# Side-chain swaps in a minibinder against a DUF4440 protein

The target is a bacterial protein containing a DUF4440 domain.

Target sequence: MKARVFLFLALVLLSYSSIAQETDSLRQEIEKLDLAHAKAIFTSDAKALDQLMDDQVTVNHPTNRIVNEKAELLKLMKSGVIRYSSFQRYPEKFLFFKDMVIVMGNEEVVPAKGAPNAGNKLKRRYTNIWMKKDNTWKLTVRHANNECLDI

The binder is a helical minibinder of 92 residues.

Starting sequence: PADLDAMSPEELLAWLRRQAPEAPDDDDFREAAFQVLQAAMRQFRREGKSLAAMMEFVEGVADIYRANAGRFGVSPEDAEDFIEGMRWYGRQ

Predicted complex (target, then binder):
């Protein structure tokens, strides 16, 4: 009886440790993708953005517009309307669901010369929703808003 | 510096036309165009003007940009790409 009880408790404890390690591994994978997406925006890397984003990615954009799909976003970046001379992203919180990870945090950006608000530092809150489709993690929904500080 | 928020839509377009010979490059002229669009968007929002009225103003800015883009070595195709970006921006 004692040996069977110890074996059962040990198996339960090993299962909890394995679940915790898998979640930490997933967090690191999603954080890497989320930061790679920020780098791809900063460098206007259309190939990287094409690989990271779902074809139907939807962006609730700080310009009070919804961008409805990947092709539209890439076209806007080509136009020069969405272009940055500095782009820093700071993930703060990860929420884990089946085949979905929600990342929330802040960004500090400076629009590039020739873009709206060029040279002005903009502070943002963001939410990125990563979904697993066909065994591949893709950015599917993004929200970002510029902070308004009244002081 | 000019006070764009004190200008009428017609004065904003006239101001933008005057920036073309003074702008050092395409980036500076594009920034002037966005400043004009932003001022008009603030004014139209305050006055309750329609999206259709705002988009008509955007076409006025687009016409000025198109007429001057060649000065900065911008191809007609690249100018139209930027104009589509201005249209997208002005619809907010």
């Amino acid at each position: 009886m004692k040996a069977r009880v110890f074996l059962f408790l040990a198996l339960v404890l090993l299962s909890y440790s394995s679940i915790a390690q898998e979640t930490d591994s997933l967090r690191q994978e999603i954080e890497k993708l989320d930061l790679a997406h920020a780098k791809a925006i900063f460098t206007s890397d259309a190939k990287a953005l094409d690989q990271l984003m779902d074809d139907q990615v939807t962006v609730n954009h700080p310009t009070n517009r919804i961008v409805n799909e990947k092709a539209e976003l890439l076209k806007l970046m080509k136009s020069g309307v969405i272009r940055y001379s500095s782009f820093q992203r700071y993930p703060e919180k990860f929420l884990f669901f089946k085949d979905m990870v929600i990342v929330m945090g802040n960004e500090e950006v400076v629009p590039a010369k020739g873009a709206p608000n060029a040279g002005n530092k903009l502070k943002r809150r963001y939410t990125n929703i990563w979904m697993k489709k066909d065994n591949t993690w893709k950015l599917t929904v993004r929200h970002a808003n510029n902070e308004c500080l009244d002081i | 510096p000019a006070d764009l928020d004190a200008m009428s839509p017609e004065e904003l377009l006239a101001w933008l036309r005057r920036q073309a010979p003074e702008a050092p490059d395409d980036d500076d002229f594009r920034e002037a165009a966005f400043q004009v669009l932003q001022a008009a968007m603030r004014q139209f929002r305050r006055e309750g003007k329609s999206l259709a009225a705002m988009m008509e103003f955007v076409e006025g800015v687009a016409d000025i940009y198109r007429a001057n883009a060649g000065r900065f070595g911008v191809s007609p195709e690249d100018a139209e790409d930027f104009i589509e970006g201005m249209r997208w921006y002005g619809r907010q």

The site on the target has two main parts. One is a loop from K113 to A118, which faces helix 2 of the binder. The other includes H61, T63, R65, V67, L76, K78, S79 and V81, and mostly faces helix 4. Together they offer nonpolar surface, exposed backbone and several positive charges.

All structures and outcomes here are a model's predictions, plausible but not verified by experiment. Each design is compared with the baseline, the best design up to that point, beginning with the starting sequence.

## D to W at position 25

The binder's D25 lies in a loop and forms a salt bridge with the target's K113. Swapping it for tryptophan is predicted to be harmful, so the baseline stays.

W25 makes no lasting contact with the target. The cost may come from losing the charge pair, from placing a large ring where it has no partner, or from both.

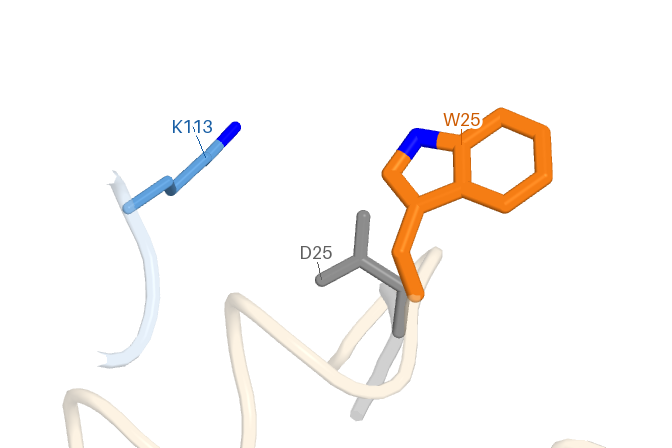
D to W at position 25 beside the target's K113, with the old side chain in gray, the new one in orange and target residues in blue. The close-ups each come from a single predicted structure, whose polar contacts are dashed; the text counts only contacts that most of the models share.

## F to V at position 34

F34, on binder helix 2, rests against the target's V81, A115 and P116. With valine in its place, predicted affinity falls, and the swap is dropped.

V34 reaches only P116. The binder's R30 and E31 also lose their contacts with the target's G114, although its Q38 and F82 pick up contacts nearby. Valine is probably too short to span the surface that the ring covers.

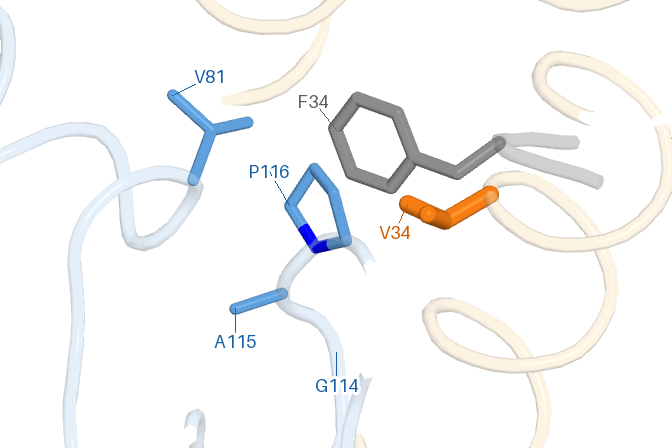
F to V at position 34, with the target's V81, G114, A115 and P116.

## Q to E at position 38

One turn along helix 2, the binder's Q38 forms a hydrogen bond with the target's N117. A glutamate here is expected to hurt, and Q38 is retained.

E38 only grazes the target's P116 and N117, and the binder's E31 loses its hold on the target's G114. Glutamate has nearly the shape of glutamine, but its charged side chain cannot donate a hydrogen bond, which suggests that the neutral amide matters.

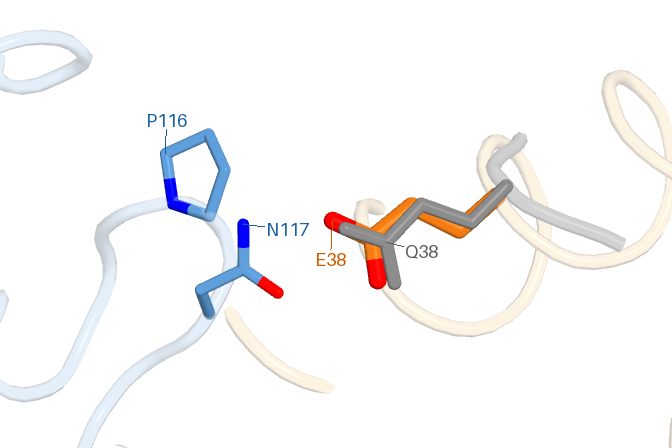
Q to E at position 38, with the target's P116 and N117.

## F to G at position 34

This swap removes the binder side chain that covers the target's V81, A115 and P116. The design ranks far worse and is set aside.

The model cannot place this binder with confidence, so there are no new contacts to interpret. Glycine offers no side chain for packing and tends to destabilize helices, and either effect could contribute.

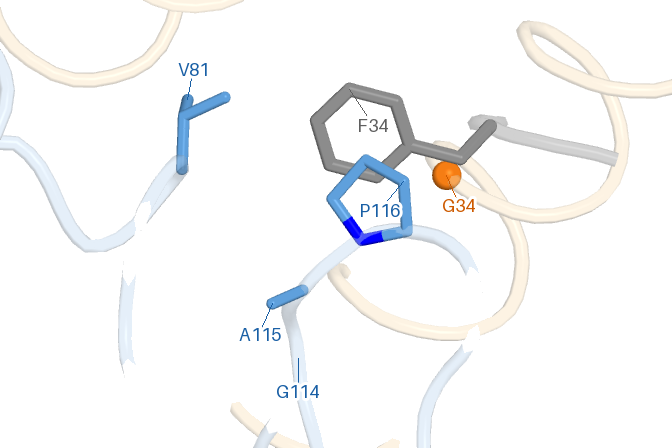
F to G at position 34, with the target's V81, G114, A115 and P116.

## Q to T at position 38

Threonine replaces the binder glutamine that bonds to the target's N117. The swap is disfavored by the calculation and is not kept.

T38 has no stable partner on the target. Elsewhere, the binder's D28 meets the target's K113, while the binder's Y89 leaves the target's T63. Threonine can donate a hydrogen bond but is shorter than glutamine, so the position seems to need reach as well as suitable polar chemistry.

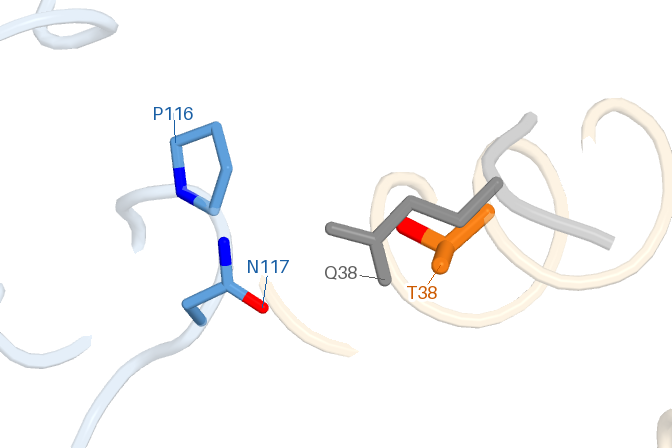
Q to T at position 38, with the target's P116 and N117.

## F to I at position 34

Isoleucine takes the place of the binder ring that lies on the target's V81, A115 and P116. Predicted affinity falls sharply, and the baseline is unchanged.

I34 touches only P116, and the binder's E31 loses contact with the target's G114 and A118. Being hydrophobic is apparently not enough, since a branched side chain may fit poorly where a flat ring fits well. The contacts do not clearly explain why the penalty exceeds that of valine.

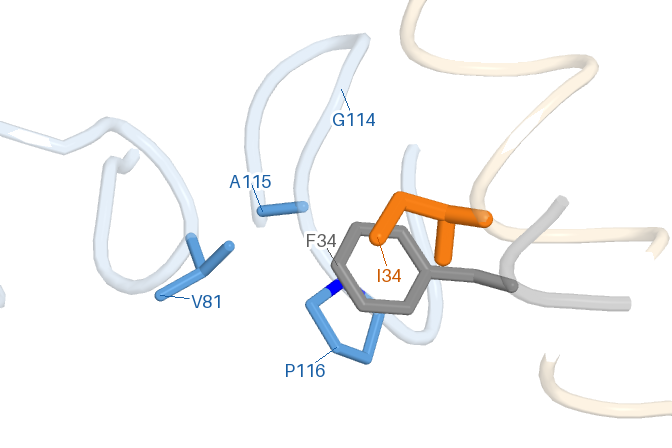
F to I at position 34, with the target's V81, G114, A115 and P116.

## F to Y at position 34

Tyrosine adds a hydroxyl to the binder ring that contacts the target's V81, A115 and P116. This is predicted to be helpful, and the design becomes the baseline.

Y34 keeps those partners, and the binder's Y89 now reaches V81 too, although its E31 loses contact with the target's G114. The ring likely preserves the fit, while the hydroxyl may suit a partly exposed edge of the interface. No new hydrogen bond appears to account for the gain.

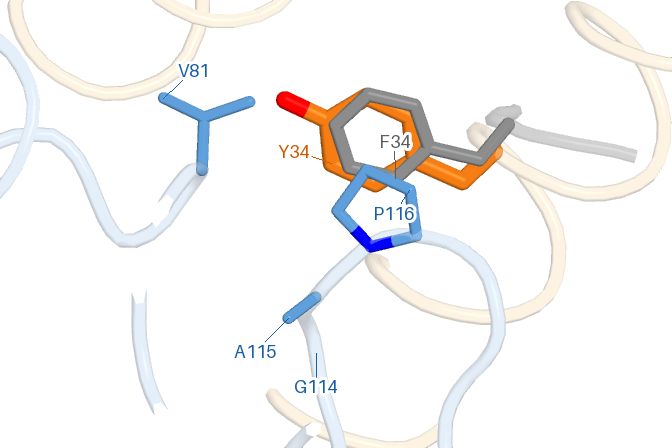
F to Y at position 34, with the target's V81, G114, A115 and P116.

## G to A at position 85

G85, on binder helix 4, lightly brushes the target's S79 and V81. Alanine adds just a methyl group, yet it is expected to hurt badly, so glycine stays.

A85 presses on V81, and the binder's D27 and E31 gain contacts with the target's G114. These gains do not explain the result. One possibility is that helix 4 lies so close to the target that even a methyl disturbs its seating.

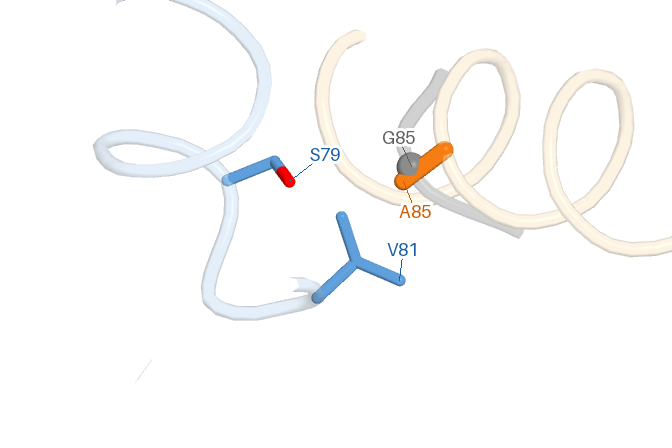
G to A at position 85, with the target's S79 and V81.

## E to T at position 31

In the baseline, E31 on binder helix 2 leans only on the target's A118. With threonine here the design ranks better, and T31 is carried forward with Y34.

T31 forms a hydrogen bond to the backbone of the target's G114, and the binder's Y34 now also lies against that glycine. Because glycine has no side chain, its backbone is easy to approach. A short polar residue probably reaches it with less loss of freedom than a long, flexible glutamate.

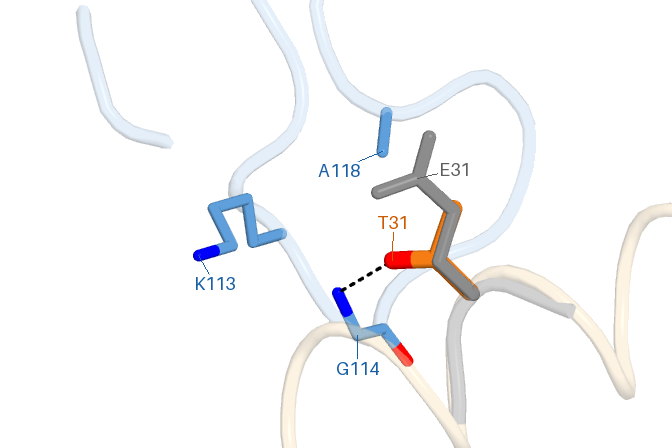
E to T at position 31, with the target's K113, G114 and A118.

## G to R at position 85

Arginine replaces the binder glycine that skims the target's S79 and V81. The calculation strongly disfavors this swap, and it is discarded.

R85 lies against both residues, and the binder's D27 gains a salt bridge with the target's R83. However, the binder's Y34, D81 and W88 lose contact with the target's V81, K78 and H61, respectively. Together with the alanine result, this suggests that there is little room for a side chain here.

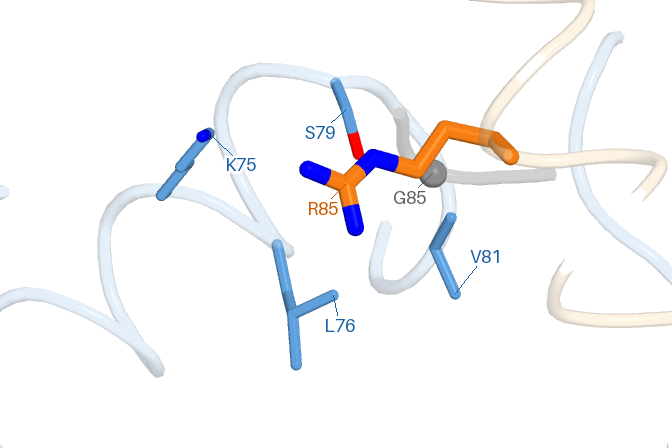
G to R at position 85, with the target's K75, L76, S79 and V81.

## R to K at position 30

R30, on binder helix 2, sits against the target's G114. Lysine is predicted to be harmless but brings no advantage, so the baseline keeps arginine.

K30 makes the same contact. Both side chains are long and positive, and the particular end group of arginine seems unimportant here.

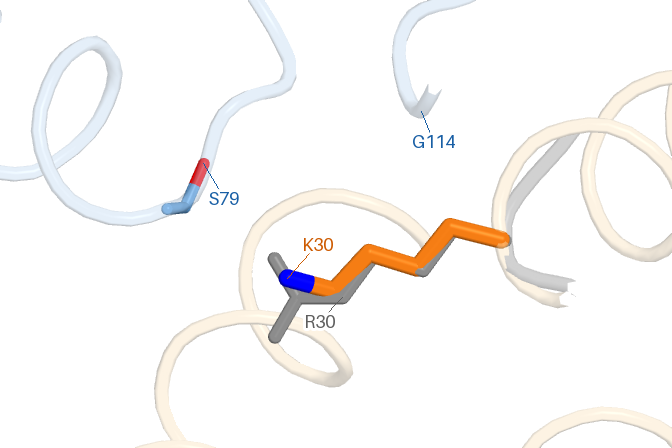
R to K at position 30, with the target's S79 and G114.

## R to E at position 91

R91, on binder helix 4, makes only glancing contact with the target's R65. Reversing its charge with glutamate leaves predicted affinity about level, and the swap is not adopted.

E91 does form a salt bridge with R65. Charge pairs exposed to water often yield little, because each partner gives up some hydration to form them, and that may be the case here.

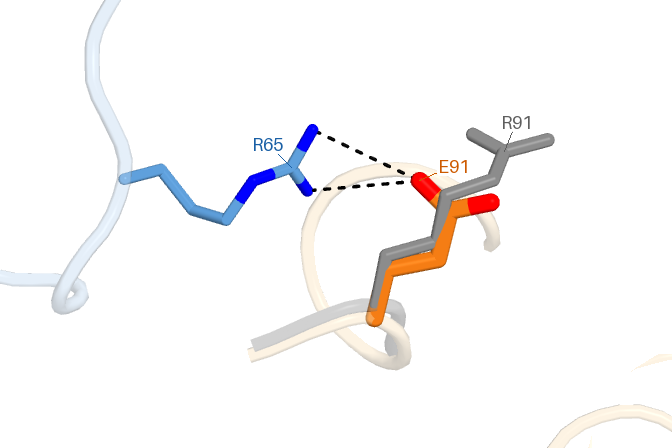
R to E at position 91, with the target's R65.

## D to A at position 81

D81, on binder helix 4, forms a salt bridge with the target's K78. The alanine design ranks about the same, and the baseline stands.

A81 loses the bridge and only brushes the target's S79. Either the bridge is worth little, or alanine's preference for helices offsets the loss.

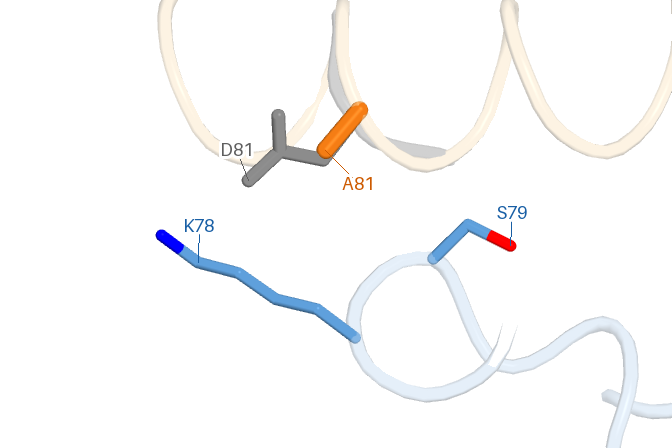
D to A at position 81, with the target's K78 and S79.

## D to I at position 81

Here isoleucine replaces the binder aspartate paired with the target's K78. This is expected neither to help nor to hurt, and D81 remains.

I81 settles against the target's K78 and S79. Acidic, small and bulky nonpolar residues all fare alike, which points to a tolerant position.

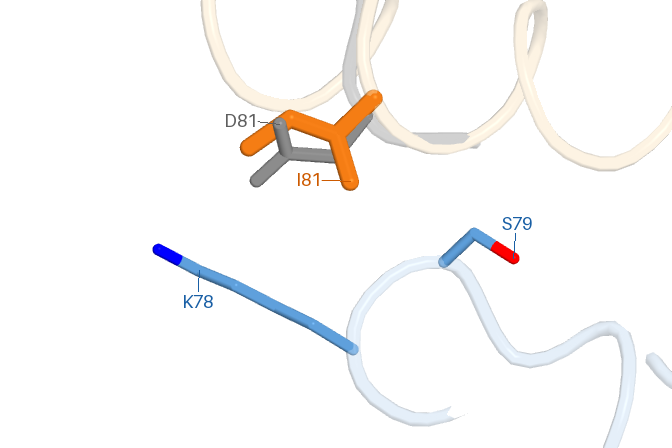
D to I at position 81, with the target's K78 and S79.

## D to S at position 25

In the current baseline, the binder's loop residue D25 no longer has a steady partner on the target. Serine is predicted to be harmless, with no gain to carry forward.

S25 also stays free of the target, while the binder's D28 gains a contact with the target's K113. Aspartate thus seems dispensable in this setting. Tryptophan was tried on a different baseline, so the two swaps do not separate size from charge.

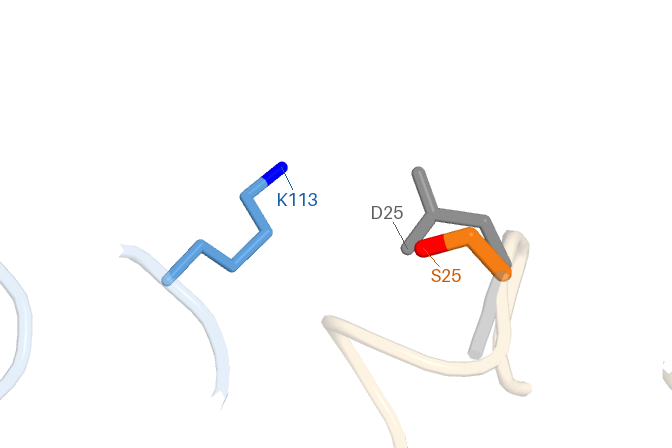
D to S at position 25, with the target's K113.

## D to N at position 27

D27, on binder helix 2, touches the target's K113, and its backbone forms a hydrogen bond with the backbone of the target's G114. The calculation is indifferent to asparagine here, so D27 stays.

N27 keeps both interactions. Neither requires a negative side chain, which probably explains why the charge can go.

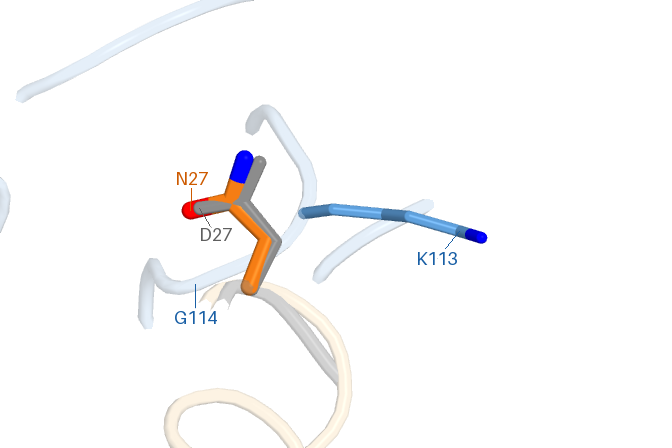
D to N at position 27, with the target's K113 and G114.

## D to Q at position 63

D63 lies on binder helix 3 and has no persistent contact with the target. With glutamine, predicted affinity is essentially unchanged, and the baseline is kept.

Q63 finds no partner either, and the position is presumably too far from the interface to matter much.

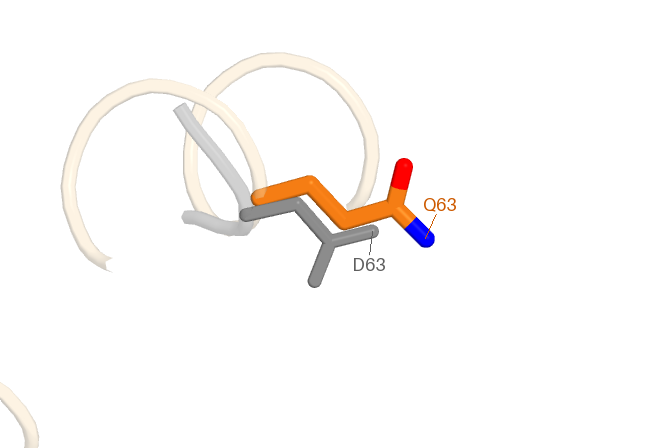
D to Q at position 63, with no target residue near enough to be drawn.

## The best design: E to T at position 31 and F to Y at position 34

The best design carries T31 and Y34, and it ranks far better than the start.

Final sequence: PADLDAMSPEELLAWLRRQAPEAPDDDDFRTAAYQVLQAAMRQFRREGKSLAAMMEFVEGVADIYRANAGRFGVSPEDAEDFIEGMRWYGRQ

The model is confident about its interface, in which helix 2 lies along the target's K113 to N117 loop and helix 4 covers the neighboring surface.

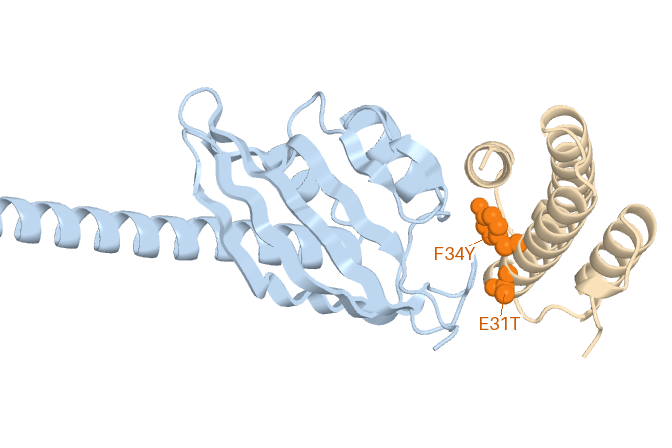
The whole final complex, with the target in pale blue, the binder in pale orange and the changed side chains, T31 and Y34, as orange spheres.

## What this target wants from a binder

On helix 2, the predictions favor an aromatic ring at position 34, preferably tyrosine, spread across the target's V81, G114, A115 and P116. They favor hydrogen-bonding residues on either side of it: a short threonine at 31 for the backbone of the target's G114, and a longer, neutral glutamine at 38 for the target's N117.

On helix 4, they favor glycine at 85. Nearby, the binder's W88 lies on the target's H61, T63, R65, L76 and V81, and its backbone forms a hydrogen bond with R65. The binder's Y89 contacts the target's T63, V81 and P116. These large aromatics look central, but their importance is inferred from contacts alone. Also untested are the binder's Q92, against the target's T63 and R65, and its D28, which forms a salt bridge with the target's K113.

The predictions argue against glycine or branched aliphatic residues at 34, an acidic or shortened residue at 38, a side chain at 85, and tryptophan at 25. Binder positions 27, 30, 63, 81 and 91 tolerate the swaps tried. Despite the site's positive charges, the calculation favors close fit and well-placed hydrogen bonds over an added salt bridge.